# Mutating a minibinder against adenosylcobinamide kinase

The target is adenosylcobinamide kinase from Halomonadaceae: MQLFIGGACAGKRDTVTARFPAARWWRLNDAHPLSDCHQALEAEQPLVITGVLEWLASVLDATEHDVLRSQWQRELATLGQRAHELGASLIVITTEVGRGIVPMQPEQRRLRDVNGWFNQDAAAQAEQVWYVRHGLVQLLKG

The starting binder has 65 residues: SDEELKREATNIVLDAAREYEPYEEDEEVYKYYSEFRSILANGTGKQALKLALEIKNFLERKYGQ

The two are predicted to dock like this:
Amino acid sequence: MQLFIGGACAGKRDTVTARFPAARWWRLNDAHPLSDCHQALEAEQPLVITGVLEWLASVLDATEHDVLRSQWQRELATLGQRAHELGASLIVITTEVGRGIVPMQPEQRRLRDVNGWFNQDAAAQAEQVWYVRHGLVQLLKG
Amino acid sequence: SDEELKREATNIVLDAAREYEPYEEDEEVYKYYSEFRSILANGTGKQALKLALEIKNFLERKYGQ
Repeated sequence: MQLFIGGACAGKRDTVTARFPAARWWRLNDAHPLSDCHQALEAEQPLVITGVLEWLASVLDATEHDVLRSQWQRELATLGQRAHELGASLIVITTEVGRGIVPMQPEQRRLRDVNGWFNQDAAAQAEQVWYVRHGLVQLLKG
Repeated sequence: SDEELKREATNIVLDAAREYEPYEEDEEVYKYYSEFRSILANGTGKQALKLALEIKNFLERKYGQ
């Protein structure tokens, strides 16, 4: 698994598109949760997963955070293993929620914190971690 | 090499950005990133290192404690 972390307009999509031009893209949301992403896997075709922040926002109040965290760790591990068996590269694009001049509301802070846990857990499983900010790219792990 | 210097410069900038966590809306920070990208495309590795240190010092002054 390769992980690309950065701000909303950091240039992550452009970077991944350039590196994986044949990749299939799967956008997470309430209708397309992480648990369904294995359906998009094809032999020897890279899979790019996006929309983690939107998906987390949709499930944040419906599931205990420790339970949700255990679920995504298992789902990422299973998805990574299935991708490996198919000879497919798995790429995950996540958002780094930075700080703004205007203070966040409590619910926005909760989502930022849960997203931070996802990023930590995804990074722990990833073979490579890339940091992207304003079109600048840095390898953090790998 | 010039590529190695540009990679080192980029690491300095991005390490500083993670350390000091500048506000997303900071116009001065955007100007620095735009200038840095221009140096990466059109300048030398030595120019990139010089600007990277300037950006790090700027972030430390404005956002350091």

The site on the target combines strand residues Y131, R133, L136, V137, Q138 and L140 with loop residues G7, A8, E96, G98, R99, I101, V102 and H134. All structures and binding outcomes here are computational predictions, and none comes from an experiment.

## T10→H

Before T10→H goes on the order sheet, is it predicted to hurt binding? Yes, predicted binding suffers relative to the starting design.

In the binder's first helix, T10 only grazes target L136 and V137. Histidine instead rests against target H134, and the binder adopts a different pose. The larger ring may favor a new contact at the expense of the original fit. T10 stays.

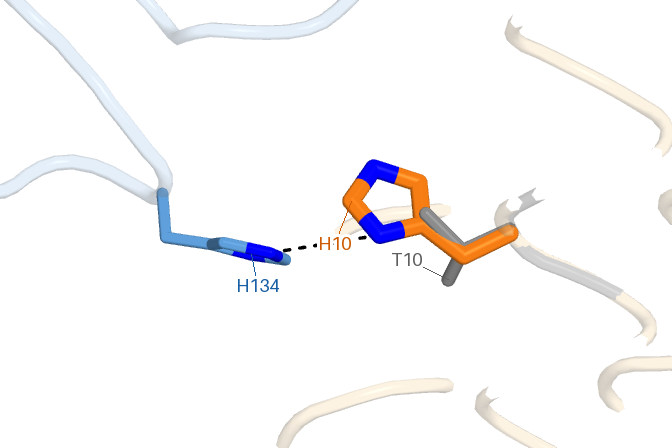
T10→H is shown with the old binder laid onto the new pose, the old side chain in gray, the new one in orange and target H134 in blue. The close-ups each come from a single predicted structure, whose polar contacts are dashed; the text counts only contacts that most of the models share.

## L14→I

Which direction does modelled binding move with L14→I? Sharply downward.

Binder L14, in the first helix, nestles among target Y131, R133, L136, V137 and Q138. With isoleucine, the binder cannot be placed reliably. Both side chains are hydrophobic and equal in size, but isoleucine branches closer to the backbone, which suggests that this patch is sensitive to shape. The mutation is dropped.

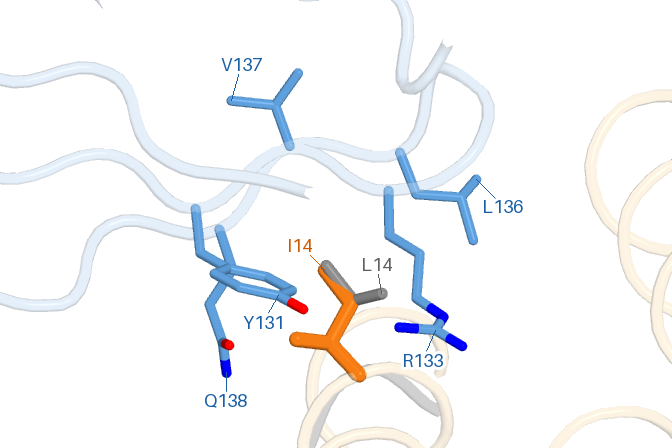
L14→I is shown with target Y131, R133, L136, V137 and Q138.

## N11→T

Would N11→T hurt how this binder sticks to the target? Yes, it is predicted to hurt badly.

From the first helix, binder N11 lies against target Q138 and hydrogen-bonds to it. The threonine variant has no dependable binding arrangement. Threonine can also form hydrogen bonds, but its shorter, branched side chain may not reach the same partner. N11 is retained.

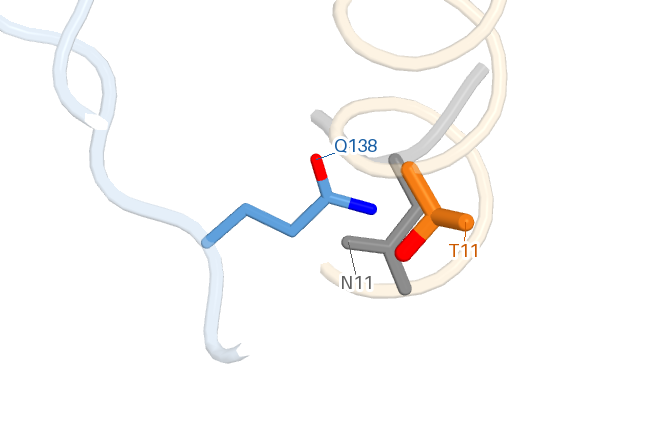
N11→T is shown beside target Q138.

## L14→V

Would swapping the best design so far for the L14→V variant improve predicted binding? No, it would be a large setback.

Valine keeps this first-helix position hydrophobic, yet no convincing complex emerges. Being shorter and branched next to the backbone, it probably cannot fill the space that leucine occupies against target Y131, R133 and L136 through Q138. The starting design stands.

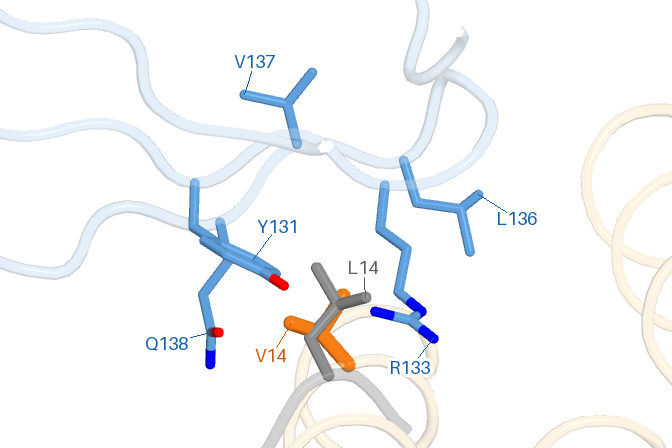
L14→V appears among target Y131, R133, L136, V137 and Q138.

## D15→N

What happens to affinity when D15→N is introduced into the binder? Computed affinity holds about steady.

Binder D15, in the first helix, hydrogen-bonds to target Q138, and asparagine does the same. The two have similar shapes, and a neutral glutamine can pair with either, so the negative charge seems dispensable. With no clear gain, D15 stays.

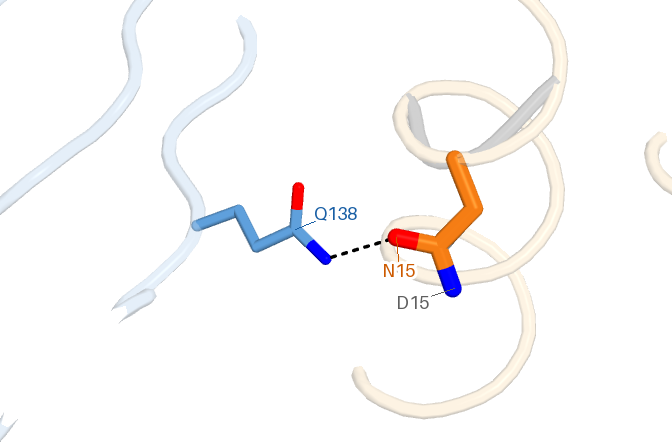
D15→N is shown next to target Q138.

## R18→E

Is the R18→E variant predicted to be better, worse or tied? Worse, by a wide margin.

Binder R18 extends from the first helix to lie against target Y131 and L140 and hydrogen-bond to Q138. Glutamate leaves the binder's placement uncertain. It shortens the side chain, reverses the charge and removes hydrogen-bond donors, any of which could contribute. The mutation is not kept.

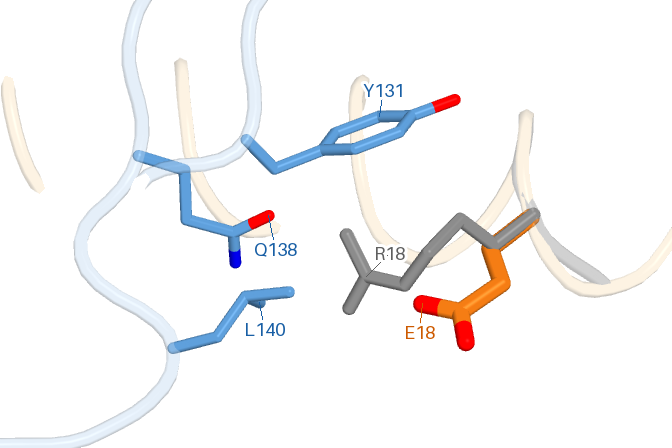
R18→E is shown with target Y131, Q138 and L140, the variant laid onto the earlier design's pose.

## L14→M

Before ordering L14→M, should we expect it to hurt binding? Yes, modelled binding suffers.

Methionine is flexible and unbranched, and costs less here than isoleucine or valine, although it too yields no trustworthy pose. It may partly imitate the way binder L14 fits the target strands around Y131 and L136, but hydrophobicity alone appears insufficient. Leucine remains.

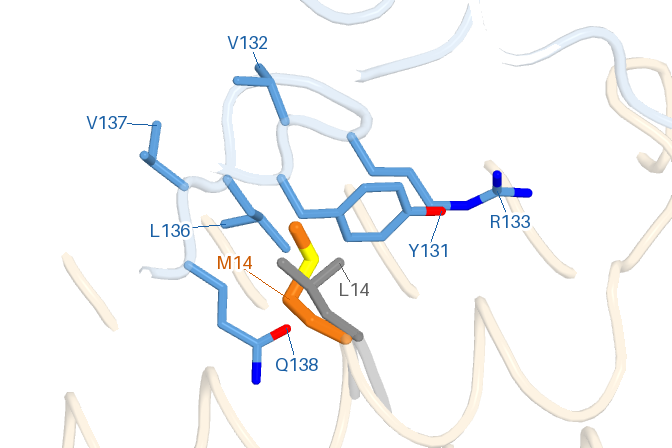
L14→M is shown with target Y131, V132, R133, L136, V137 and Q138.

## R18→K

Which way does predicted binding go with R18→K? Steeply downward.

Lysine preserves the positive charge at this first-helix position, but the binder still has no reliable placement. Charge alone therefore seems not to explain arginine's role. Its longer reach and flat guanidinium group probably let it cover target Y131 and L140 while bonding to Q138. R18 stays.

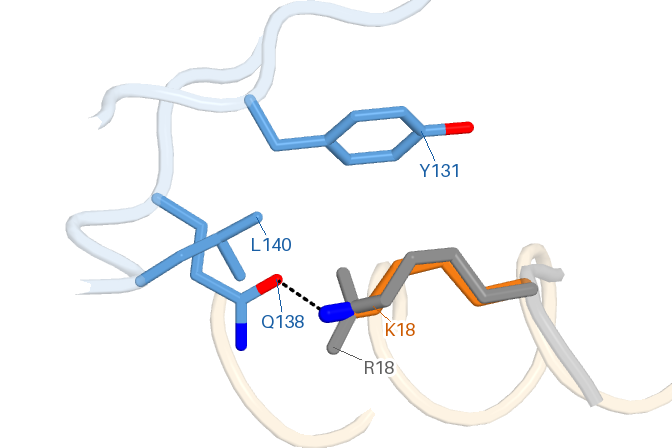
R18→K appears beside target Y131, Q138 and L140.

## Y33→Q

Would Y33→Q weaken the binder's hold on the target? Yes, a severe loss is predicted.

In the binder's second helix, Y33 leans on target R133 and H134 and hydrogen-bonds to R133. With glutamine, the bound arrangement is unresolved. An amide can offer hydrogen bonds, but it lacks the broad aromatic face that likely suits the flat groups of arginine and histidine. Tyrosine is retained.

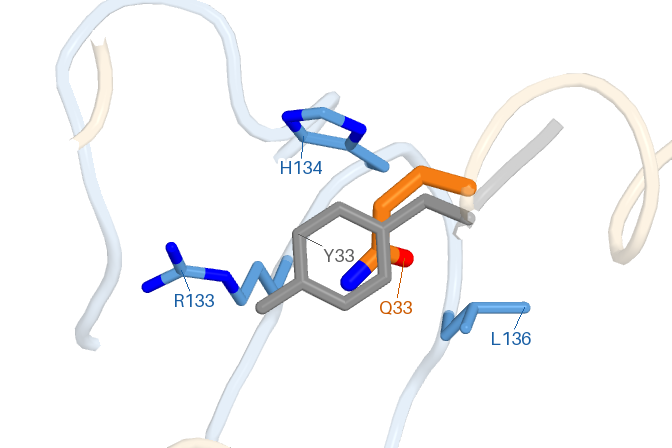
Y33→Q is shown with target R133, H134 and L136.

## Y33→N

Would trading the best design so far for the Y33→N variant be an improvement? No, it is a major predicted setback.

Asparagine is shorter still than glutamine and likewise gives no dependable pose. Together, the two results suggest that a smaller polar side chain cannot replace the second helix's tyrosine against target R133 and H134. The starting design remains the best design so far.

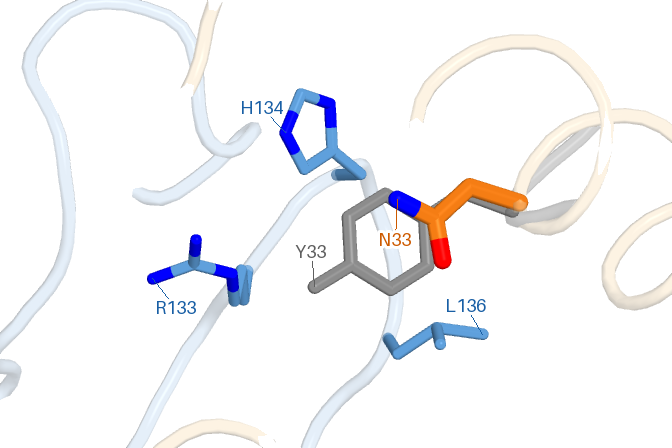
Y33→N is shown with target R133, H134 and L136, the variant laid onto the earlier design's pose.

## Y30→L

What happens to affinity when the binder receives Y30→L? Predicted affinity rises.

Binder Y30, in the second helix, presses against target H134, whereas leucine only brushes it. Reduced contact does not by itself explain the gain. Leucine may ease crowding near that target loop, or its preference for helices may steady the binder. Y30→L is carried forward in the best design so far.

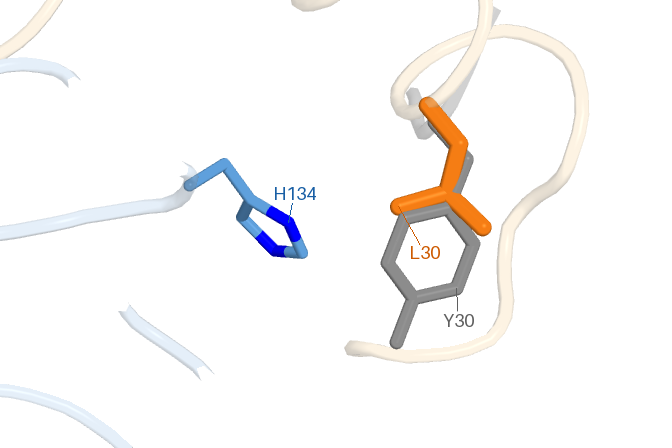
Y30→L is shown beside target H134.

## P22→K

How should the P22→K variant be tagged: better, worse or tie? Far worse in predicted binding than the Y30→L design.

Binder P22 sits in the loop between the helices and makes only glancing contact with target R99 and R133. Those contacts hardly account for so large a loss, or for the lysine variant's uncertain placement. Proline may hold the loop in a useful shape, or lysine may be repelled by the target arginines. P22 stays.

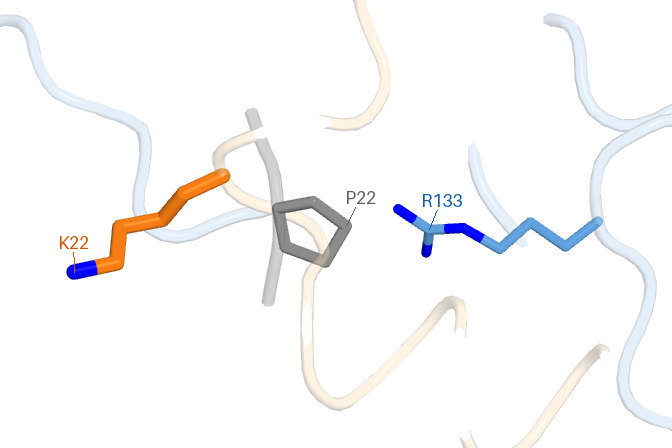
P22→K is shown near target R133.

## R37→H

Before R37→H joins an order, is it expected to hurt binding? No, it is predicted to be essentially neutral.

Binder R37, in the second helix, hydrogen-bonds to the backbone of target H134 and rests on L136. Histidine preserves both interactions and adds contact with target G135. Elsewhere, the backbone of binder P22 gains a hydrogen bond to target R133. The additions bring no clear benefit, so the best design so far keeps R37.

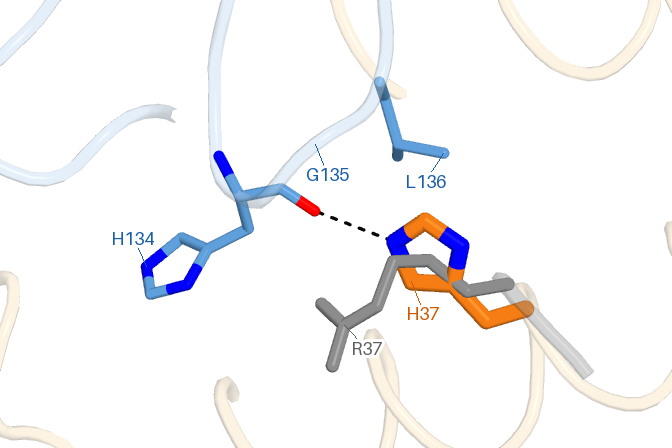
R37→H is shown with target H134, G135 and L136.

## L14→I on the Y30→L background

Which direction does computed binding move with L14→I once L30 is present? Far downward.

As before, leucine contacts target Y131, R133 and L136 through Q138, while isoleucine gives no credible pose. The change in the binder's second helix apparently does not relax the shape preference in its first. L14 is kept.

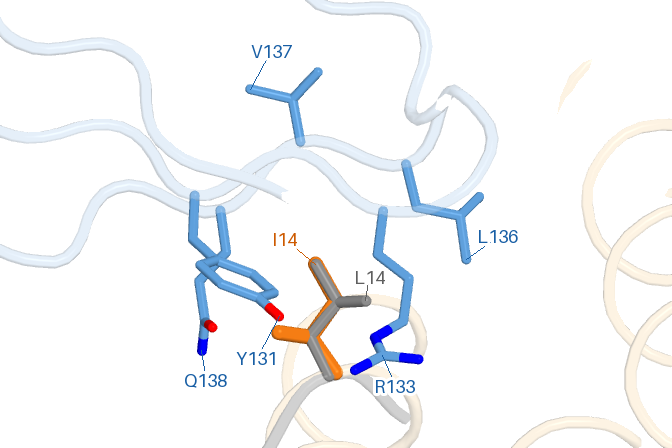
L14→I is drawn with target Y131, R133, L136, V137 and Q138.

## R18→K on the Y30→L background

Would R18→K hurt how the binder sticks now that it carries L30? Yes, it is predicted to hurt greatly.

Binder R18 still lies against target Y131 and L140 and bonds to Q138, and lysine again leaves the complex poorly defined. This strengthens the inference that arginine's geometry matters beyond its charge. The mutation is set aside.

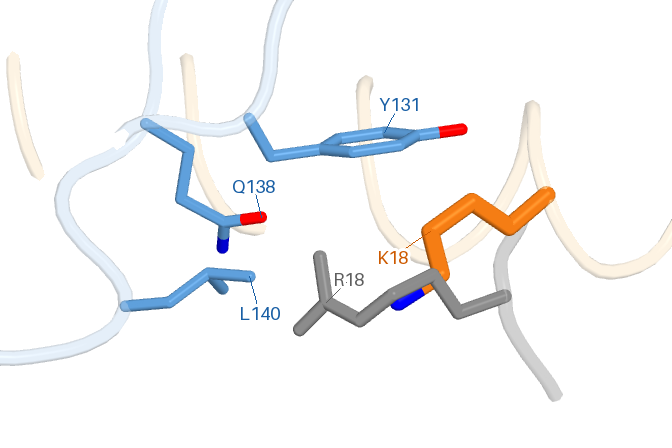
R18→K is drawn with target Y131, Q138 and L140.

## E25→P

Would replacing the best design so far with its E25→P variant improve binding? Yes, an improvement is predicted.

In the binder's loop, E25 contacts target G100 and I101 and hydrogen-bonds to the I101 backbone. Proline makes no persistent target contact, but interactions shift around it. Binder E21 gives up a backbone hydrogen bond to target R99 and settles against target R133, gaining a salt bridge and a backbone hydrogen bond there. Binder L14 loses its packing against target R133, as does binder Y23 against target R99.

Proline restricts the backbone, so it may favor a loop shape that presents binder E21 to the positively charged target R133. E25→P is carried forward.

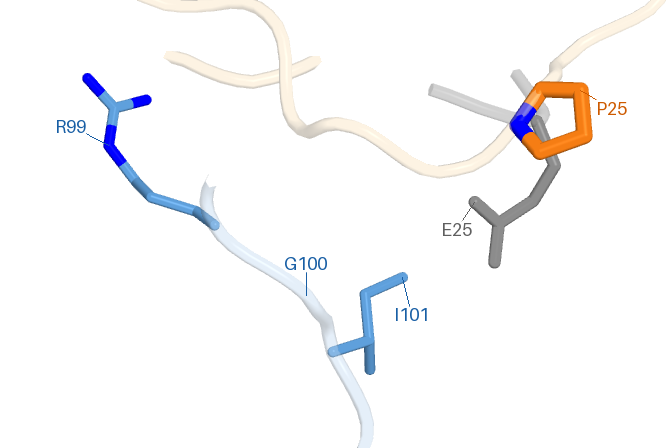
E25→P is shown with target R99, G100 and I101.

## The resulting binder

The best design overall combines Y30→L and E25→P. Its predicted binding is far better than the starting design's, and its interface is modelled with confidence.

Its sequence is: SDEELKREATNIVLDAAREYEPYEPDEEVLKYYSEFRSILANGTGKQALKLALEIKNFLERKYGQ

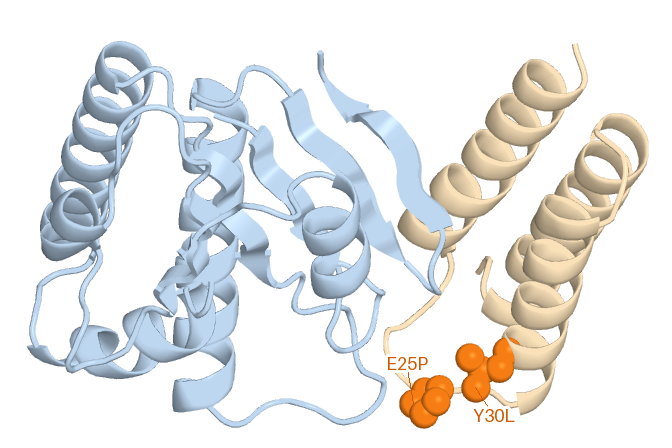
The whole final complex is shown with the target in pale blue, the binder in pale orange and the side chains from E25→P and Y30→L as orange spheres.

## What this target wants from a binder

Along the target's strands, the predictions favor particular side-chain shapes on the binder's first helix. Leucine at position 14 fits target Y131, L136, V137 and Q138, and arginine at 18 rests on target Y131. Binder N11, D15 and R18 all hydrogen-bond to target Q138, with asparagine serving about as well as aspartate at 15.

On the second helix, they favor tyrosine at 33, which ends up against target H134 and L136, and leucine over tyrosine at 30. Position 37 accepts arginine or histidine, both of which bond to the target H134 backbone. Binder F36 also contacts target L136, though no mutation tests its importance.

In the connecting loop, they favor proline at 22 and 25, probably for backbone shape. In the final model, the binder's acidic E21 pairs with target R133, binder Y23 lies against target G7 and G98 and bonds backbone to backbone with R99, and binder E24 meets target I101.

The predictions argue against isoleucine, valine or methionine at binder position 14, lysine or glutamate at 18, amide side chains at 33, threonine at 11, histidine at 10 and lysine at 22. Matching charge or hydrophobicity alone is not enough to preserve modelled binding at positions 14 and 18, and both predicted gains come from residues that themselves make little or no target contact.